# Nanobody design against a DUF4258 protein

The target is a DUF4258 domain-containing protein from Bacteroidota.

Target sequence: MKQIPKYWKIVCSRHTSVLYQAQINTKHISERLLEQFIRTLISKYALSDNEIMEQHTRVPFKNKKDYISVVRTGCDLNEPLKINFSSQVADIYVDVCLTE

Starting nanobody, numbered sequentially along the chain: QVQLQESGGGLVQAGGSLRLSCAASGRTDSLYSMGWFRKAPGKEREFVAAISLFFDSPYYADSVKGRFAFSRDNAKNTVYLQMNSLKPEDTAVYYCVANRRYFRYATNEKYYDYWGQGTQVTVSS

Predicted complex (target, then binder):
């Protein structure tokens, strides 16, 4: 059976201002790489160089700060907008939706 | 500027259906959301439904979820609200709305810069 092409549509914003938006065919990026891209966008707009370095170093368990999380939200009935992945640090948001 | 023109309102019996239309004209290429609010006599305006134009993803107030369906015709810059299983409490003036600012959930009336004149929907019991 042929499938309709699907895309990840991505928005990165500061408050209501869009800093970056794009789409990419789901066949061209894995969800793991998509998550890493989301983390990279958040780092670019929301973290200092030292915070980025800290995330890439080995630190004692209690002292490591986790500045970024990527939440996989479902397309469930309770979400007003069906966002599939999201991340937020301070006033920077990345939202990703699966679309056709 | 953006101009919004609603149509499709009217009188219908409970359980019936109506389809509202909203045609957008002007500088529509930078809109992020379009949607519908409604105002019943003696009540504040309330959110009904909206669509994220970039994500092409509609969302609904709980009171209409499952009964109302949003669609659009990009060639005509027109959105539609198919209203099924109508109830007397759906009686209201329905306003088409649009904005240029990005909101994850554009459910507050203050998020919308452009408003149509409204179309009356009356549902008799």
């Amino acid at each position: 059976m042929k499938q309709i092409p699907k895309y990840w549509k991505i928005v990165c914003s500061r408050h209501t201002s869009v800093l970056y938006q794009a789409q990419i065919n789901t066949k061209h990026i894995s969800e793991r790489l998509l998550e890493q891209f989301i983390r990279t966008l958040i780092s670019k707009y929301a973290l200092s160089d030292n915070e980025i370095m800290e995330q890439h170093t080995r630190v004692p368990f209690k002292n490591k700060k986790d500045y970024i999380s990527v939440v996989r939200t479902g397309c469930d009935l309770n979400e007003p907008l069906k966002i599939n992945f999201s991340s937020q640090v301070a006033d920077i948001y990345v939202d990703v939706c699966l679309t056709e | 500027q953006v101009q919004l023109q609603e149509s499709g309102g009217g009188l219908v019996q409970a359980g019936g259906s109506l389809r509202l239309s909203c045609a957008a004209s002007g500088r529509t290429d930078s809109l992020y959301s379009m949607g519908w609010f409604r105002k019943a006599p003696g009540k504040e305006r309330e959110f009904v439904a909206a669509i994220s134009l970039f994500f092409d993803s509609p969302y609904y107030a709980d009171s209409v979820k499952g009964r109302f369906a949003f669609s659009r015709d990009n060639a005509k810059n027109t959105v539609y609200l198919q209203m099924n299983s109508l109830k007397p409490e759906d009686t209201a003036v329905y306003y088409c709305v649009a904005n240029r600012r990005y909101f994850r959930y554009a459910t507050n009336e203050k998020y919308y810069d452009y408003w149509g004149q409204g179309t009356q929907v009356t549902v008799s019991s």

All structures and outcomes here are computed predictions, untested by experiment.

## Variant 1

The nanobody mutations are F54->L in CDR2 and Y105->R in CDR3. F54 packs against the target's K9, V11 and Q21, with a backbone hydrogen bond to K9, while Y105 lies against target P80 and L81.

The variant ranks worse than the baseline, the starting design, and is dropped. Its placement is uncertain, but losing two aromatic rings plausibly weakens the packing.

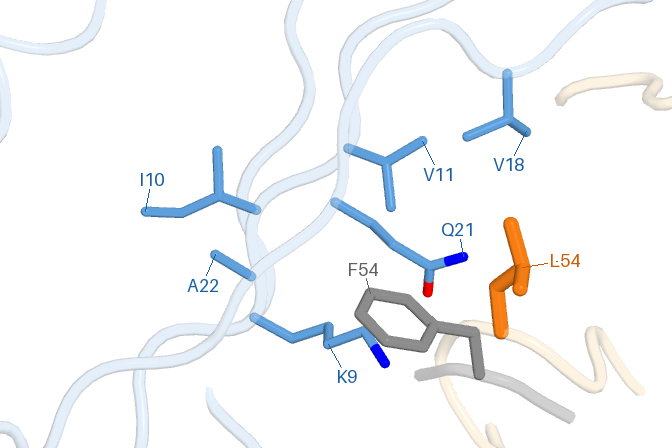
F54->L near target K9, V11 and Q21, with the old side chain gray, the new one orange and the target blue. Here and below, any dashes link polar atoms that lie close in one sampled model; the text follows the consensus of the predictions, so the two can differ.

## Variant 2

P58->D and Y59->A alter CDR2. P58 grazes the target's P80, and Y59 rests on P80 and L81.

This is a much poorer predicted binder, with no reliable pose, so the baseline stays. Alanine offers little nonpolar surface, and aspartate may be unwelcome beside it.

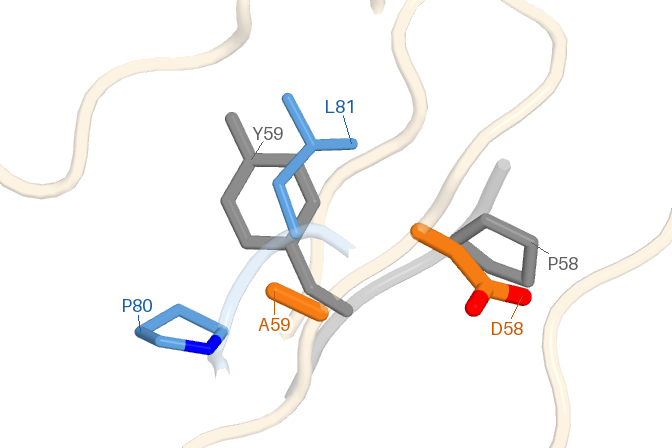
P58->D and Y59->A near target P80 and L81.

## Variant 3

Y32->H in CDR1 accompanies Y102->V in CDR3. Y32 touches the target's V18. Y102 covers target V11, S13 and V18, hydrogen-bonds to D95, and pairs backbone to backbone with T16.

The pair ranks far worse and is discarded. No clear binding mode emerges; valine is probably too short to span the tyrosine's patch.

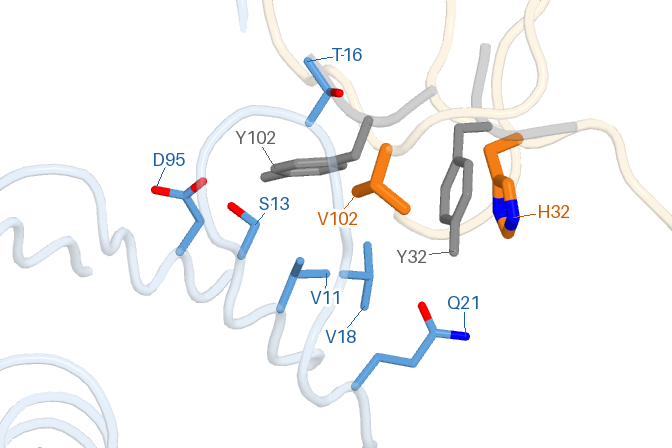
Y32->H and Y102->V near target V11, S13, V18 and D95.

## Variant 4

Y32->W, Y102->M and Y105->M replace tyrosines that contact the target at V18, around V11 and S13, and at P80 and L81, respectively.

A much weaker binder is expected, and the baseline holds. Without a dependable pose the mutations are hard to separate, though flexible methionines may substitute badly for flat rings.

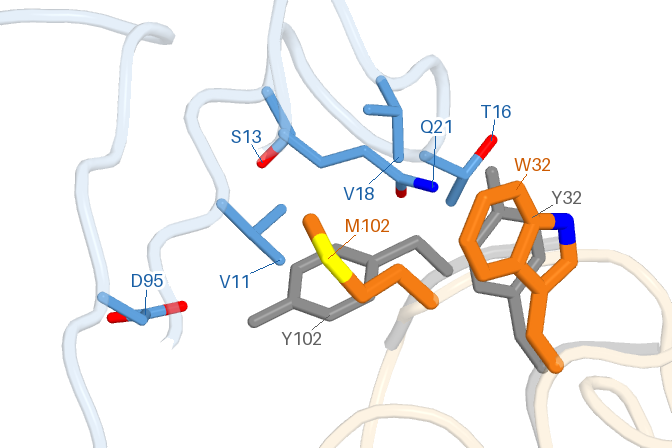
Y32->W and Y102->M near target V11, V18 and Q21.

## Variant 5

The mutations are Y102->D and R104->Y. Y102 hydrogen-bonds to the target's D95, while R104 forms a salt bridge with it and packs against both it and target Y93.

The variant ranks far below the baseline and is set aside. Its pose is unresolved, but removing a positive charge and adding a negative one near D95 is likely unfavorable.

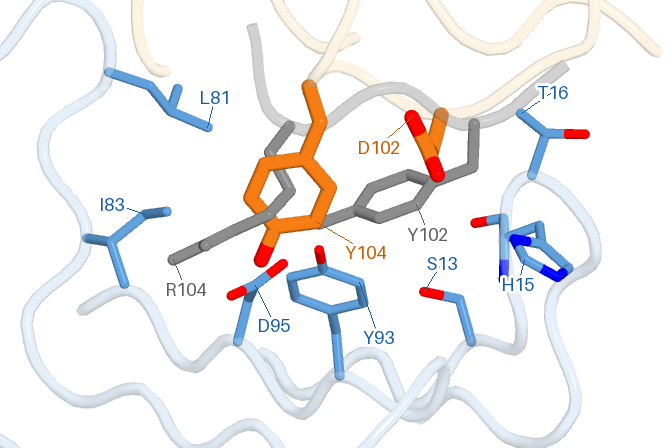
Y102->D and R104->Y near target S13, Y93 and D95.

## Variant 6

CDR2 receives S52->T, F55->Y and Y59->N. S52 brushes the target's L81, F55 sits against target K9, V11, D95 and C97, and Y59 covers P80 and L81.

Predicted binding is far poorer, leaving the baseline unchanged. The nanobody finds no convincing position. One possibility is that a hydroxyl at 55 fits badly among close neighbors.

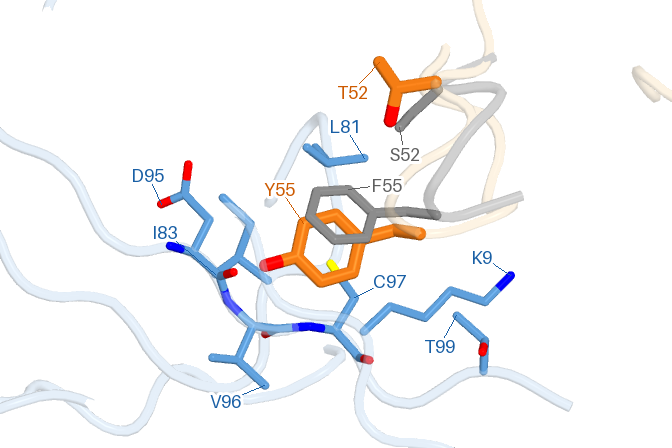
S52->T and F55->Y near target K9, L81, D95 and C97.

## Variant 7

Y102->L and R104->K replace the ring over the target's V11 and V18 and the arginine paired with target D95.

The result ranks much worse and is not kept. No trustworthy contacts are available. Since hydrophobicity and charge are both preserved, the flat shapes of the ring and guanidinium group may matter.

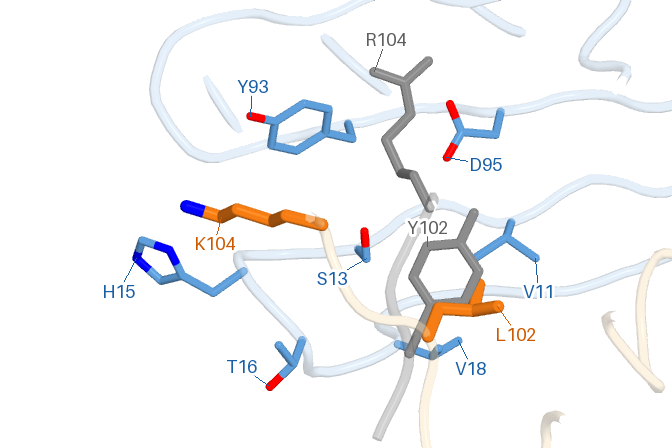
Y102->L and R104->K near target V11, V18, Y93 and D95.

## Variant 8

S57->T changes a residue touching the target's L81, and R104->T changes the one against target Y93 and D95.

This variant is expected to bind far more weakly, so the baseline remains. Its docking is uncertain, but short, neutral threonine cannot reproduce arginine's salt bridge, a likely cost.

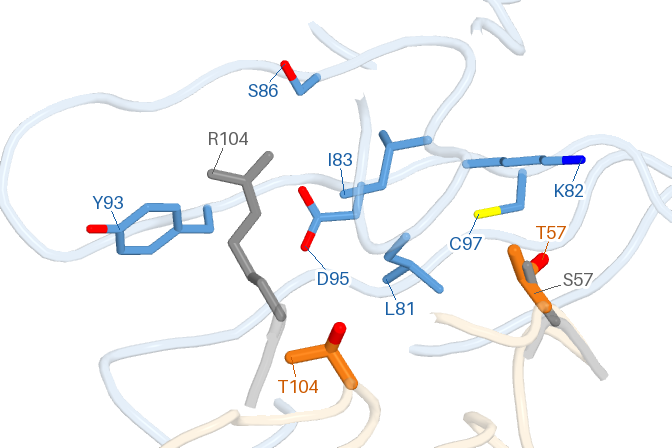
S57->T and R104->T near target L81, Y93 and D95.

## Variant 9

Y102->K and R104->I again replace both nanobody partners of the target's D95.

The design ranks far worse and is abandoned, with no settled pose. Moving the positive charge to 102 apparently fails to compensate, perhaps because it lands near the target's nonpolar V11 and V18.

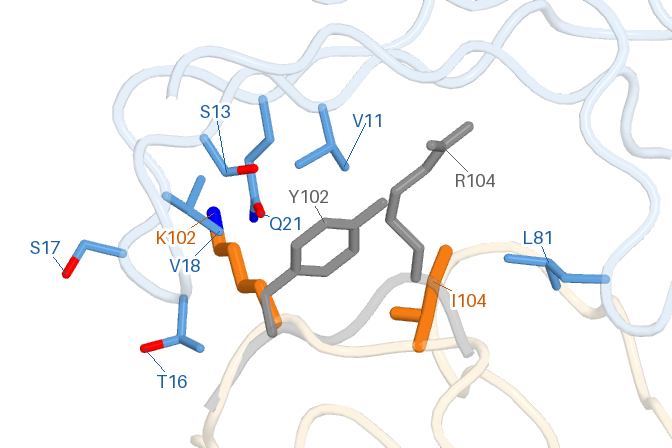
Y102->K and R104->I near target V11, S13 and V18.

## Variant 10

Y32->W is combined with S52->R. Y32 packs against the target's V18, and S52 has only marginal contact with target L81.

The variant is a better predicted binder and becomes the baseline. W32 reaches target V11 and Q21 as well as V18, while R52 grazes C97. The pose shifts: nanobody D56 gains a backbone hydrogen bond to target K82, Y59 leaves P80 and L81, and Y105 leaves P80.

Tryptophan's broader ring plausibly covers the strands better, though the credit belongs to the pair. Its presence in variant 4 suggests the trouble there lay with the methionines.

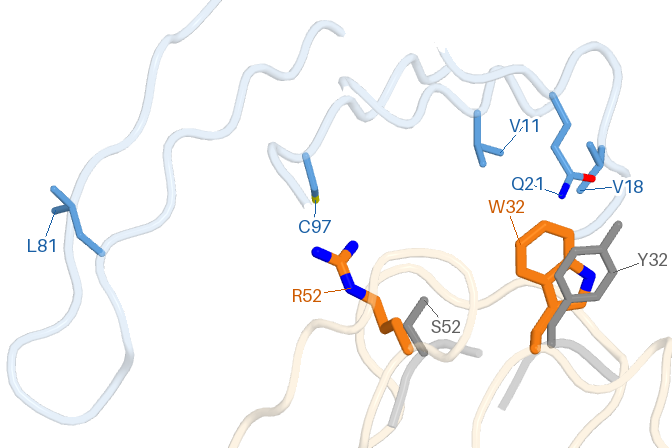
Y32->W and S52->R near target V11, V18, Q21 and C97.

## Variant 11

The mutations are F55->M, Y102->F and R104->W. F55 retains its packing and now has a backbone hydrogen bond to target K82. Y102 covers the target's V11, S13, T16 and V18, and both it and R104 engage D95.

The combination ranks far worse than the new baseline, which stays. No firm pose is found; losing the ring at 55 or the salt bridge could explain this.

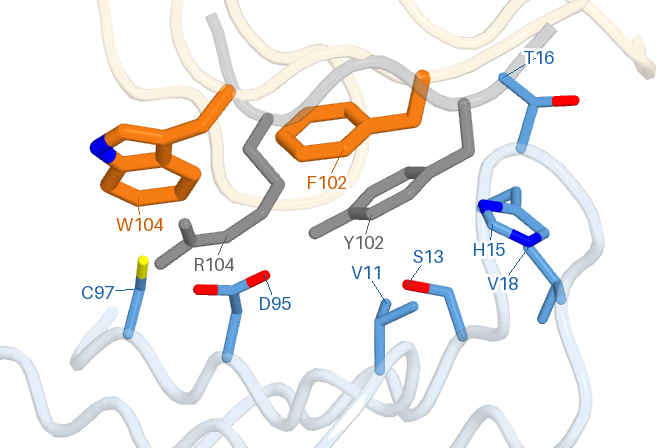
Y102->F and R104->W near target V11, V18 and D95.

## Variant 12

R52->K, F55->N and Y102->L alter a light contact with the target's C97 and both rings flanking target V11.

This much poorer predicted binder is rejected. Its placement is unreliable, possibly because smaller side chains, one of them polar, leave V11 inadequately covered.

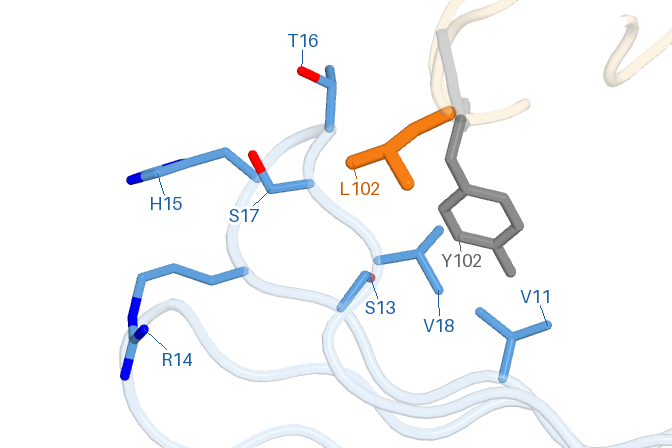
Y102->L near target V11, S13, T16 and V18.

## Variant 13

F55->G, R101->I and R104->L come together. F55 spans the target's K9, V11, D95 and C97, R101 skims target T16, and R104 pairs with D95.

The ranking falls sharply, and the baseline is retained. No credible complex is predicted. Glycine removes the side chain entirely and leucine removes the charge, so both contacts with D95 probably suffer.

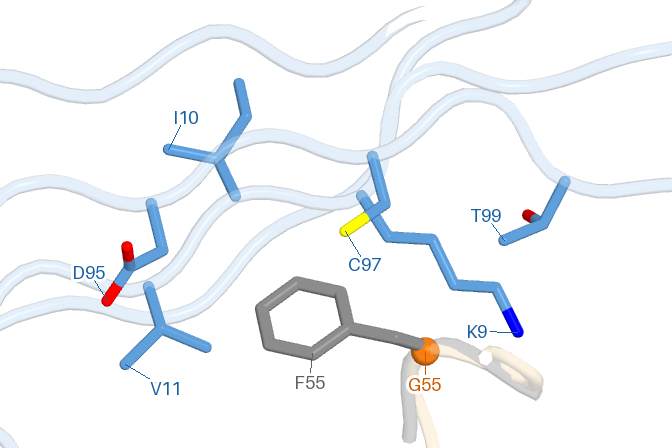
F55->G near target K9, V11, D95 and C97.

## Variant 14

F54->Y changes the ring against the target's K9, V11 and Q21. Y102->S changes the one over target V11, S13, T16 and V18.

Much weaker binding is expected, and neither mutation is kept. The pose is indeterminate. Serine retains a hydroxyl but lacks the ring's reach and surface, the likelier problem.

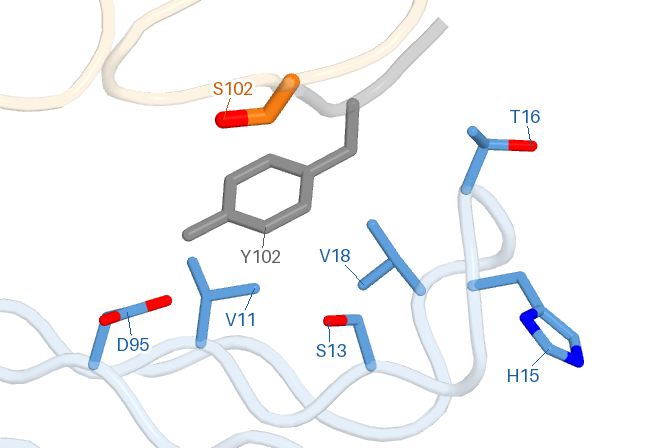
Y102->S near target V11, S13, V18 and D95.

## Variant 15

Y102->F and F103->Y swap neighboring aromatics. Y102 hydrogen-bonds to the target's D95 alongside its packing, and F103 rests on target T16.

The swap ranks better and is adopted as the baseline. F102 still covers target V11, S13 and V18 but loses T16 and the hydrogen bond. Y103 stays on T16, and R104 loses its packing against D95 while keeping the salt bridge.

These contacts do not explain the gain. They do suggest that position 102 needs its ring more than its hydroxyl, and that variant 11 suffered from its other mutations.

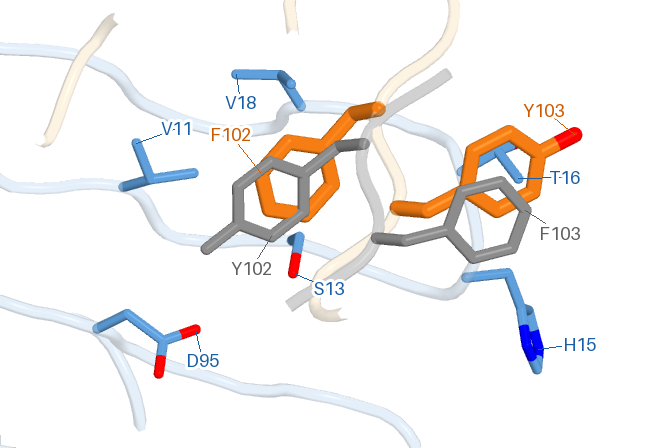
Y102->F and F103->Y near target V11, S13, T16 and V18.

## Variant 16

P58->T in CDR2 joins N108->K and Y111->E in CDR3. None of the original residues touches the target consistently.

The variant is expected to be a stronger binder and takes over as the baseline. T58 just reaches the target's E79, while K108 and E111 make no lasting target contact. An effect on loop shape is possible, but the contacts leave the improvement unexplained.

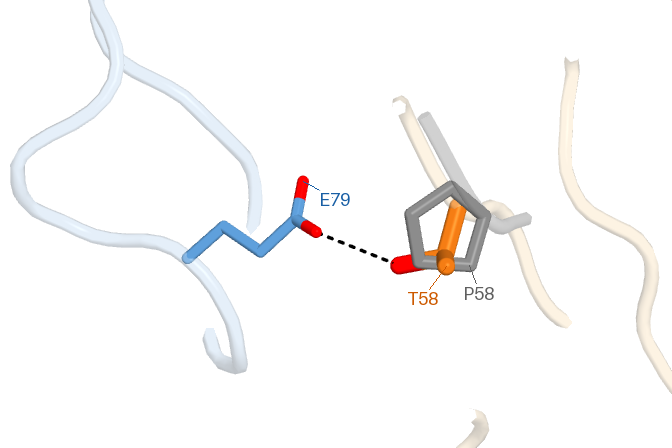
P58->T near target E79.

## Variant 17

F54->T and F55->D replace adjacent rings. F54 packs against the target's K9, V11 and Q21. F55 covers target K9, I10, V11, D95 and C97, with backbone hydrogen bonds to K82 and T99.

The variant ranks far worse, and the baseline stands. No pose is well supported. Much nonpolar surface disappears, and aspartate may repel target D95.

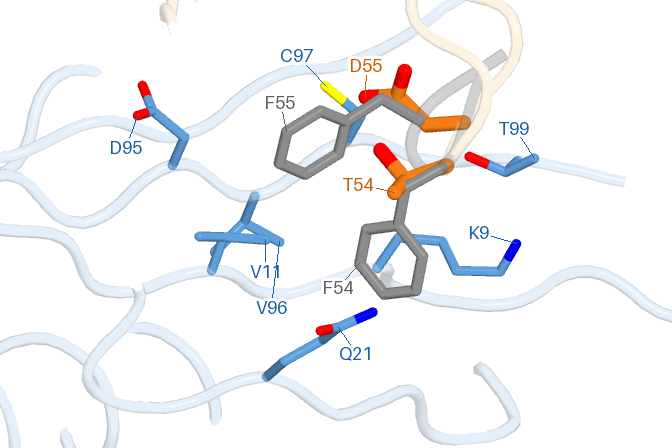
F54->T and F55->D near target K9, V11, D95 and C97.

## What the target favors

Variant 16 is the best design, carrying Y32->W, S52->R, P58->T, Y102->F, F103->Y, N108->K and Y111->E. It ranks far better than the start, and its predicted interface is moderately confident.

Final nanobody: QVQLQESGGGLVQAGGSLRLSCAASGRTDSLWSMGWFRKAPGKEREFVAAIRLFFDSTYYADSVKGRFAFSRDNAKNTVYLQMNSLKPEDTAVYYCVANRRFYRYATKEKEYDYWGQGTQVTVSS

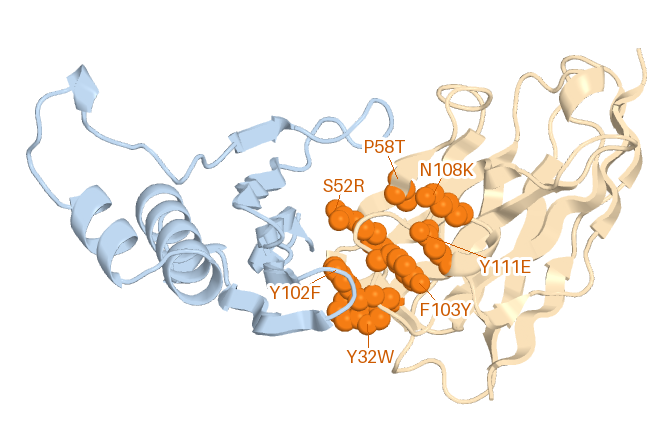
The final complex, with the target pale blue, the nanobody pale orange and mutated side chains as orange spheres.

The predictions favor aromatic rings over the target's strands. Nanobody F54, F55 and F102 surround target V11, W32 covers V18 and Q21, and Y103 rests on T16. Two salt bridges accompany this packing: nanobody R104, which also lies against target Y93, pairs with D95, and nanobody D56 pairs with target K82.

The computed rankings argue for keeping phenylalanine at 54 and 55, an aromatic ring at 102 and arginine at 104. They discourage small, aliphatic or charged replacements for those rings, and even lysine at 104. Every variant combines mutations, so these preferences are inferred from recurring patterns.